Engineer: A phenylalanine sits in a loop of our target, the MobA-like NTP transferase domain-containing protein from a Marinimicrobia bacterium, and a 65-residue minibinder is modelled against it.

The target is: MNNKTIPATVFILIGGKSERFGFPKWKAKINNQTVLDKIWNACDIFENRVIVGKAKPHSISYPFIHDELNINAPINGLYTSLKNSKTDWVFLLSCDLPLIAKSVFETLWESKTENINAIIPKANGITQVTCGFYHKRMVPILENEIQNENYSLIKLLENINLHQINFGDDDHFINMNTQNDYNKIITMVH

The starting binder is: MPLTEAEERFLRDQFGFYAPTSARYARKVVAEGTAEDRAATRLFLAQFGPPGAELLDRLVAREAQ

Co-folded model of the target and the binder:
């Protein structure tokens, strides 16, 4: 009971239709687990875990909320997550990172300093905006950006107190966007 | 060539909300995709049992006719 770790809520994005993959990425299986189940289990170190999406799949019994905006961009999931969180810190996590592990969450959280609004990894040459901590203080900033139709999280992060951790080339951050990506991943871990 | 009713039912049962996108993707992969694209898609669908792998195989066969 006292082995709790991160006082934050993870919001796991199961996303939209994903035209490049063709099928719901979260249903792909790696070592006999769906990507969603694999990620859900990796997130057991967070105080709370919630799924965010357009429609609750009948096959899922996990806590679920609907995105609040009619915007097809990660800022929708972030805004929804921050508005609905019981904790001041939110971890935003996409199913595009099927190999993500709790060691990444621990490393990011342990790097937290005062007066920052976000803790975002850079890995594989990419700022991983859907694999990071965001503070509820960002809500007014997000509302202003959404009102102005500025939906780029990368551009938004350029103008806030951001803490960025460089992981370099790191297989925890391998992206799964296409069926060929999936085939390479299952070959690598099999 | 369109999917049969049974093929569409399989996609609805497995993918629900995503089924229309998945049907369109499967047809496009067969009509316009590479052999590598079709093989990867078949491997993915096979996870949902023989009807998944058979769906793609049948689409490939119908396209060749």
């Amino acid at each position: 009971m006292n082995n709790k770790t991160i006082p934050a809520t993870v919001f796991i994005l199961i996303g939209g239709k994903s035209e490049r993959f063709g099928f719901p990425k979260w249903k792909a299986k790696i070592n006999n687990q769906t990507v969603l189940d694999k990620i859900w289990n990796a997130c057991d170190i967070f105080e709370n875990r919630v799924i965010v999406g357009k429609a609750k799949p009948h096959s899922i019994s996990y806590p679920f909320i609907h995105d609040e905006l009619n915007i097809n961009a990660p800022i929708n999931g972030l805004y929804t997550s921050l508005k609905n969180s019981k904790t001041d810190w939110v971890f935003l996590l996409s199913c595009d990172l099927p190999l993500i592990a709790k060691s990444v969450f621990e490393t990011l959280w342990e790097s937290k300093t005062e007066n920052i609004n976000a803790i975002i990894p850079k890995a594989n040459g990419i700022t991983q905006v859907t694999c990071g901590f965001y503070h509820k203080r960002m809500v007014p900033i997000l509302e202003n950006e959404i009102q102005n139709e500025n939906y780029s999280l990368i551009k938004l992060l350029e103008n806030i107190n951001l803490h960025q951790i460089n992981f370099g080339d790191d297989d925890h951050f391998i992206n799964m966007n296409t069926q060929n990506d999936y085939n390479k991943i299952i070959t690598m871990v099999h | 060539m369109p999917l049969t009713e049974a093929e569409e039912r399989f996609l609805r049962d497995q993918f629900g909300f995503y089924a229309p996108t998945s049907a369109r993707y499967a047809r496009k992969v067969v009509a316009e995709g590479t052999a590598e694209d079709r093989a990867a898609t078949r491997l993915f669908l096979a996870q949902f049992g023989p009807p998944g792998a058979e769906l793609l195989d049948r689409l490939v066969a119908r396209e060749a006719q």

What surrounds that ring?

Analyst: It is target Phe23, and binder helices 1, 2 and 3 all reach it. All structures and binding outcomes here are predictions, and experiments might disagree. Each trial mutates the parent, meaning the best binder so far.

Engineer: What does Phe15Leu+Leu45Ala+Gln47Glu do?

Analyst: Binder Phe15, in helix 1, touches target Phe23, Pro24 and Lys27. In binder helix 3, Leu45 meets target Phe23, while Gln47 hydrogen-bonds to target Tyr182 and the Lys29 backbone. The variant scores far below the parent and has no reliable pose. Lost packing or the new charge could be responsible.

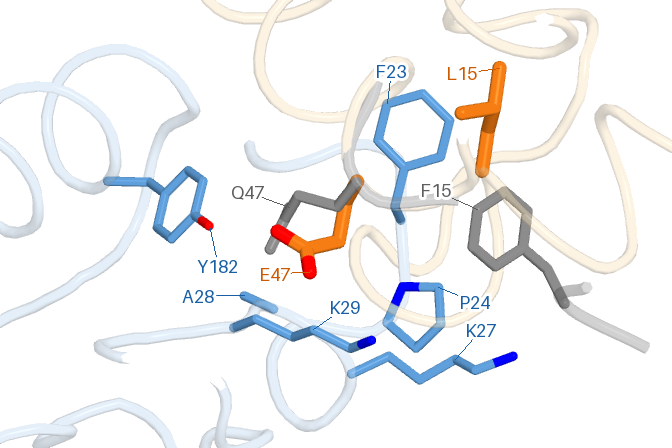
Gln47Glu and Phe15Leu overlaid on the parent's pose, old side chains gray and new ones orange, with target residues including Phe23, Lys29 and Tyr182 in blue. These views use one predicted model apiece and draw its polar contacts as dashes; a bond that most other predictions lack is treated as absent in the text.

Engineer: And Ser22Arg, in helix 2?

Analyst: The serine touches target Phe23 and hydrogen-bonds to the Gly22 backbone. Arginine scores far below it. The new side chain bonds to target Gln179 and the Phe21 and Gly22 backbones, but the binder shifts, and helix 1 loses contacts with target Pro24 and Lys27. Arginine is probably too long for the original fit.

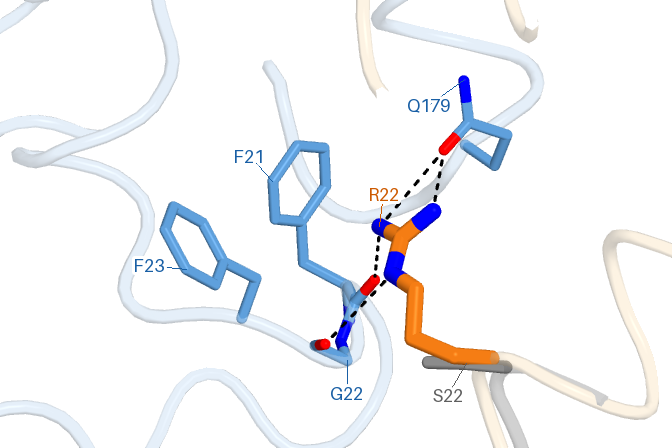
Ser22Arg near target Phe21, Gly22 and Gln179, with the parent overlaid on the new pose.

Engineer: What about Phe15Val?

Analyst: This replaces the ring lying against target Phe23, Pro24 and Lys27. The result scores far below the parent, with no dependable placement. Valine likely cannot span that patch.

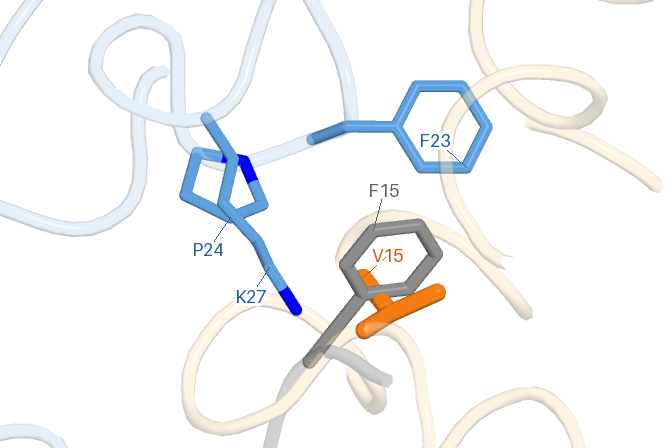
Phe15Val overlaid on the parent's pose, beside target Phe23, Pro24 and Lys27.

Engineer: How does Tyr18Phe fare?

Analyst: Binder Tyr18, in helix 2, rests on target Pro24. The variant scores about level with the parent, so tyrosine stays. Phenylalanine keeps that contact, suggesting the hydroxyl adds little in this parent.

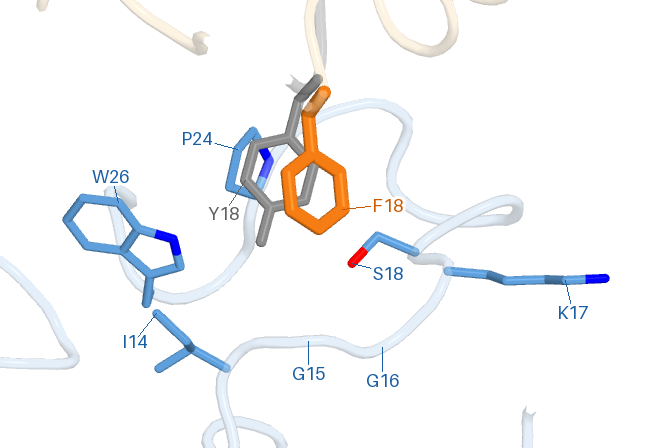
Tyr18Phe with target Ile14, Ser18 and Pro24.

Engineer: And Leu45Phe?

Analyst: The leucine leans on target Phe23. Phenylalanine scores far below it, leaving the pose uncertain. A bulkier side chain may crowd the target's ring.

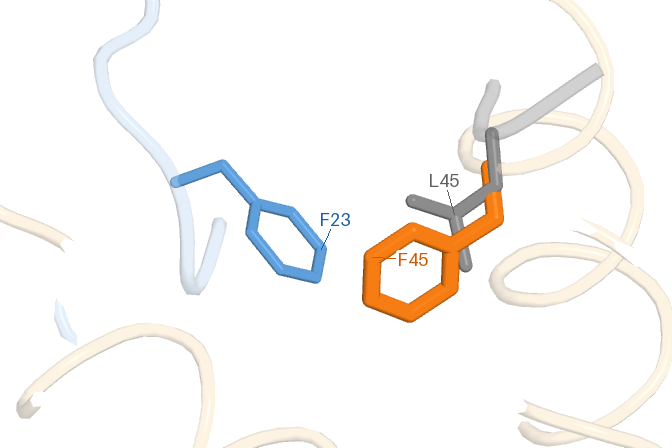
Leu45Phe beside target Phe23.

Engineer: What happens with Tyr25Glu?

Analyst: This helix 2 tyrosine covers target Phe21, Gly22, Phe23 and Gln179. With glutamate, the design scores far below the parent and finds no convincing pose. Trading a broad ring for a charge probably suits this uncharged patch poorly.

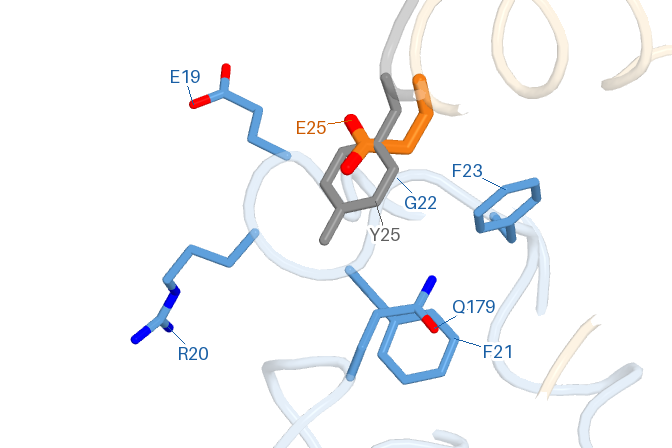
Tyr25Glu with target Phe21, Gly22, Phe23 and Gln179.

Engineer: What about Leu45Ala alone?

Analyst: It trims the leucine touching target Phe23 and scores far below the parent, without a reliable pose. Alanine may leave a cavity where phenylalanine overfills the space.

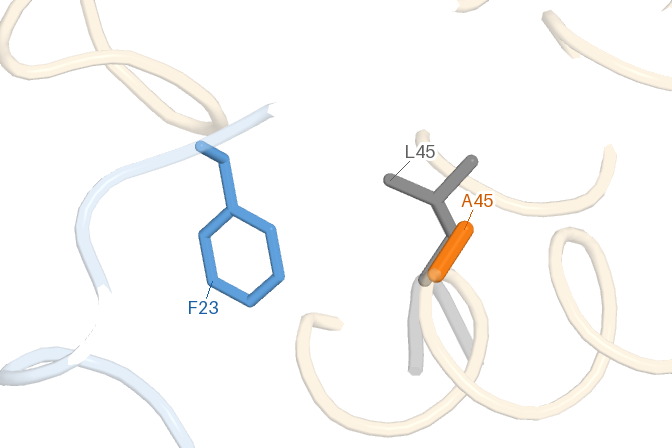
Leu45Ala beside target Phe23.

Engineer: And Phe44Ile, in helix 3?

Analyst: Binder Phe44 sits between the target's loop residues Phe21, Phe23 and Ala28 and its helical Gln179 and Tyr182. Isoleucine scores far below the parent, and placement becomes doubtful. Bridging these surfaces seems to take a ring's reach as well as hydrophobicity.

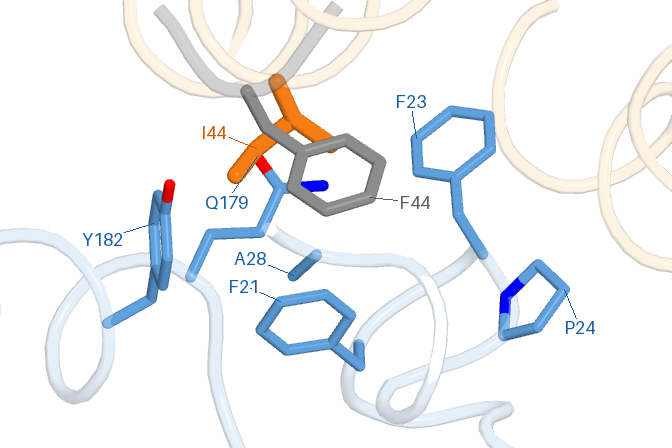
Phe44Ile among target Phe21, Phe23, Ala28 and Tyr182.

Engineer: How about Gln47Phe?

Analyst: The glutamine hydrogen-bonds to the target's Lys29 backbone and to Tyr182, which it also lies against. This variant scores below the parent. Phenylalanine touches both residues but cannot make those bonds, which likely explains the drop.

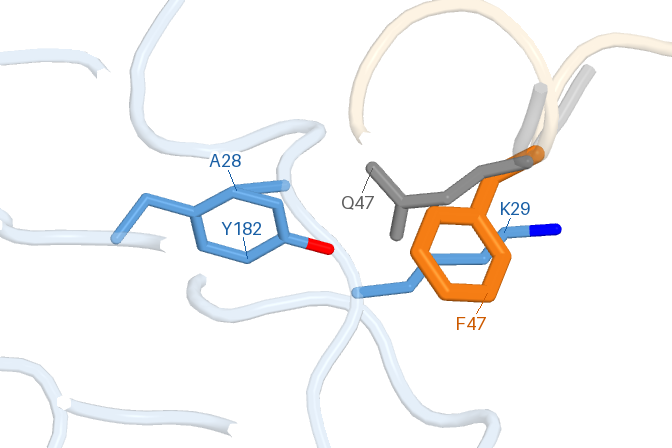
Gln47Phe with target Ala28, Lys29 and Tyr182.

Engineer: What does Phe44Tyr do?

Analyst: The original ring contacts target Phe21, Phe23, Ala28, Gln179 and Tyr182. Tyrosine scores above it, making this the new parent. It keeps those contacts and adds a hydrogen bond to the target's Pro24 backbone, plausibly the source of the gain. Binder Ala40 also reaches target Asn180.

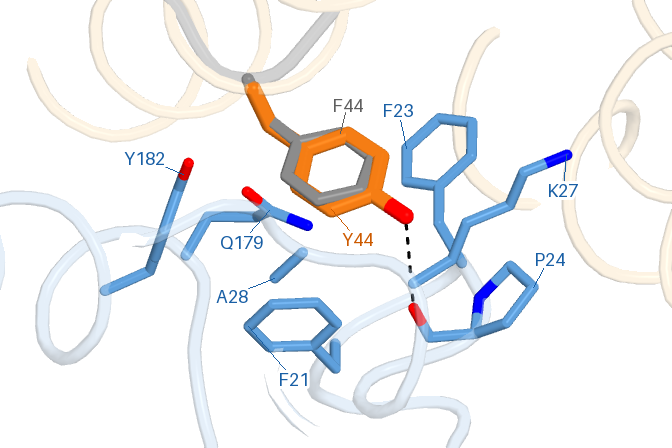
Phe44Tyr among target Phe21, Phe23, Pro24 and Tyr182.

Engineer: And next door, Leu43Tyr?

Analyst: The leucine touches target Asn183. The mutation scores above the parent and is carried forward. Tyrosine lies against target Tyr182 and Ile186, and binder Thr21 meets target Glu19, although binder Asp37 and Ala40 lose contacts with target Asn180. Covering more of the target helix's nonpolar surface probably outweighs that loss.

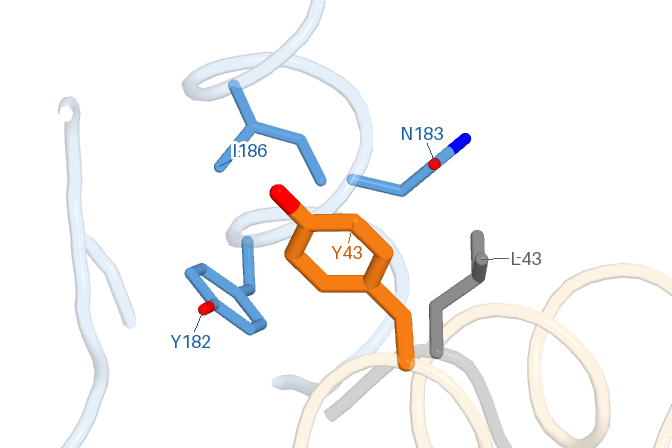
Leu43Tyr with target Tyr182, Asn183 and Ile186.

Engineer: What happens with Tyr18Val+Tyr25Met+Leu45Ile?

Analyst: In this parent, binder Tyr18 touches target Ser18 and Pro24 and hydrogen-bonds to the Ile14 backbone. Binder Tyr25 covers target Phe21 through Phe23 and Gln179, and binder Leu45 meets target Phe23. Together the mutations score far below the parent, with no trustworthy pose. Removing two rings may strip too much packing, but the blame cannot be divided.

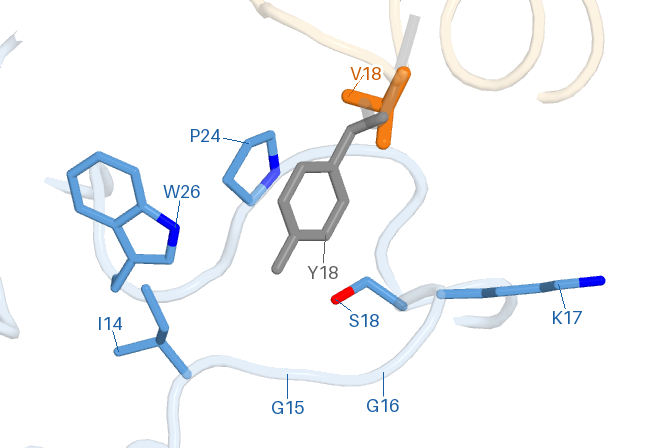
Tyr18Val overlaid on the parent's pose, near target Ile14, Ser18 and Pro24.

Engineer: And Leu45Asn?

Analyst: The leucine's partner is still target Phe23. Asparagine scores about even with it and is not adopted. It keeps that contact, while binder Arg24 gains a salt bridge to target Glu19. Asparagine is polar but roughly leucine-shaped, so fit may matter more here than hydrophobicity.

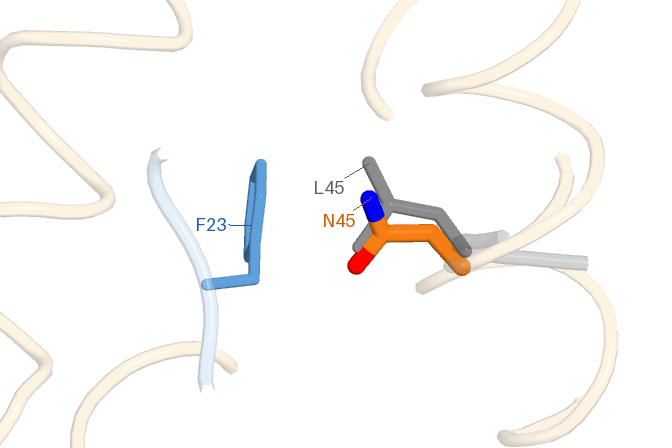
Leu45Asn beside target Phe23.

Engineer: What about the reversal, Tyr44Phe?

Analyst: The tyrosine contacts target Phe21, Phe23, Ala28 and Tyr182 and bonds to the Pro24 backbone. Going back scores below the parent. Ring packing survives, but the hydrogen bond disappears, as does binder Thr21's contact with target Glu19. That supports a role for the hydroxyl.

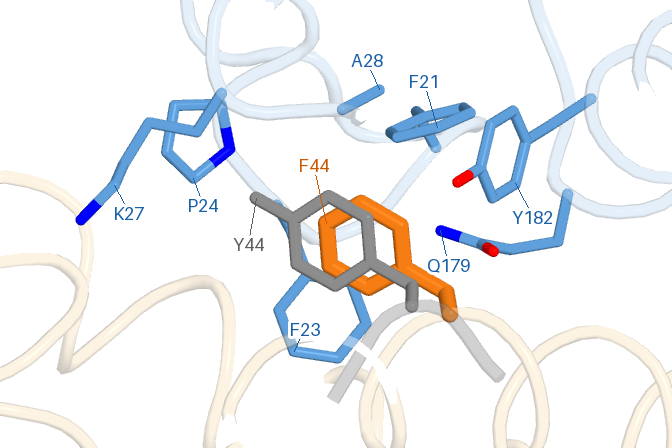
Tyr44Phe among target Phe21, Phe23, Pro24 and Tyr182.

Engineer: How does Tyr18Val+Asp37Asn+Tyr43Leu fare?

Analyst: Binder Tyr18 engages target Ile14, Ser18 and Pro24. In binder helix 3, Asp37 grazes target Gln179 and Asn180, and Tyr43 covers target Tyr182 and Ile186. The combination scores roughly level, so the parent stays. Valine touches target Phe23 and Pro24, asparagine remains marginal, and leucine only brushes target Asn183. Binder Gln14 gains a hydrogen bond to target Lys27. The contacts don't clearly explain what offsets losing binder Tyr43.

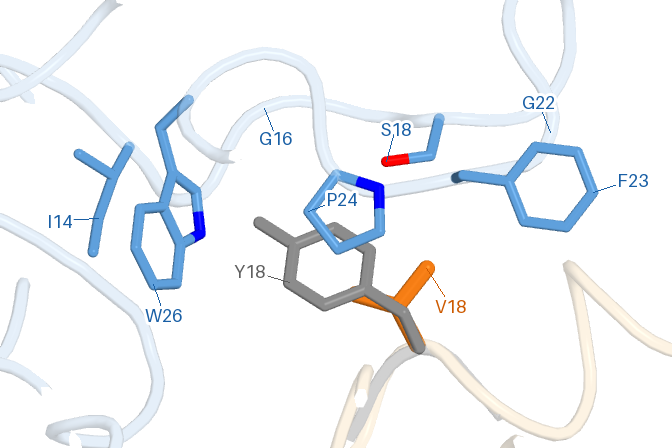
Tyr18Val with target Ile14, Ser18, Phe23 and Pro24.

Engineer: And Ala6Glu+Phe17Asp+Ala26Leu?

Analyst: Binder Ala6, in helix 1, and Ala26, in helix 2, make no consistent target contact, while Phe17, in a binder loop, touches target Lys54. This set scores above the parent and replaces it. Glutamate still has no steady partner, aspartate makes a backbone hydrogen bond with target Lys17, and leucine reaches target Phe23. Binder Tyr18 gains packing against target Phe23 and bonds to the target's Ser18 and Phe23 backbones. Fuller enclosure of the loop may help, though no mutation can be credited alone.

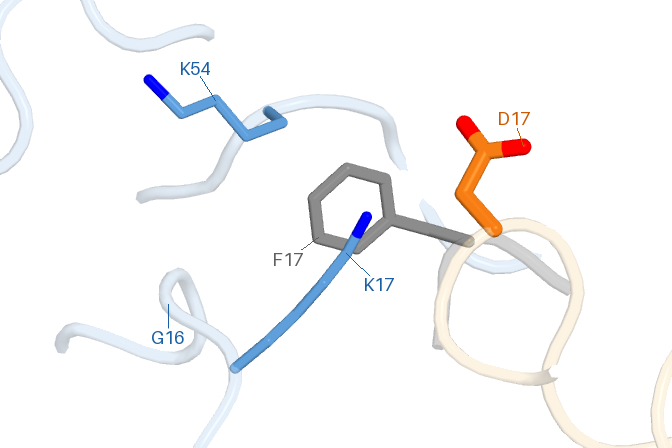
Phe17Asp with target Gly16, Lys17 and Lys54.

Engineer: Which design is best overall?

Analyst: The one carrying Ala6Glu+Phe17Asp+Ala26Leu+Leu43Tyr+Phe44Tyr. It scores far above the start, with a confidently predicted interface.

Its sequence is: MPLTEEEERFLRDQFGDYAPTSARYLRKVVAEGTAEDRAATRYYLAQFGPPGAELLDRLVAREAQ

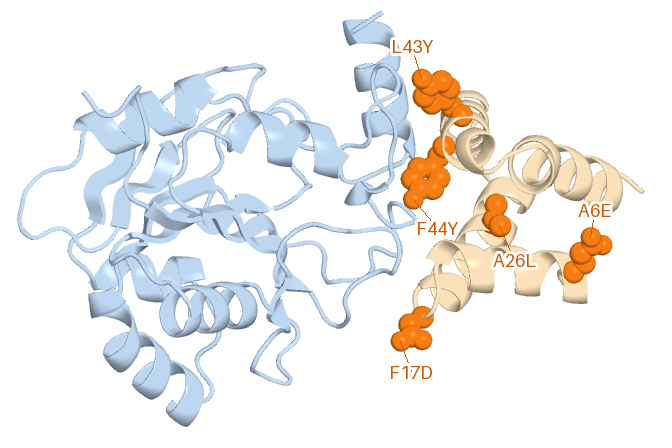
The final complex, target pale blue and binder pale orange, with side chains that differ from the start as orange spheres.

Engineer: So what does this target want from a binder?

Analyst: The predictions favor enclosing target Phe23 while hydrogen-bonding to the nearby backbone. On the binder, that means rings at 15 and 25, a small serine at 22, and tyrosine at 44, which both packs and bonds. Position 45 suits something shaped like leucine or asparagine, and 47 prefers hydrogen-bonding glutamine to phenylalanine. Tyrosine at 43 extends the interface along the target helix, though one combination does as well without it. Position 18 tolerates some variety, while Glu6, Asp17 and Leu26 are supported only as a group.

The predictions disfavor swapping the binder's rings at 15 or 44 for smaller branched side chains, and placing glutamate at 25, arginine at 22, or anything much larger or smaller than leucine at 45.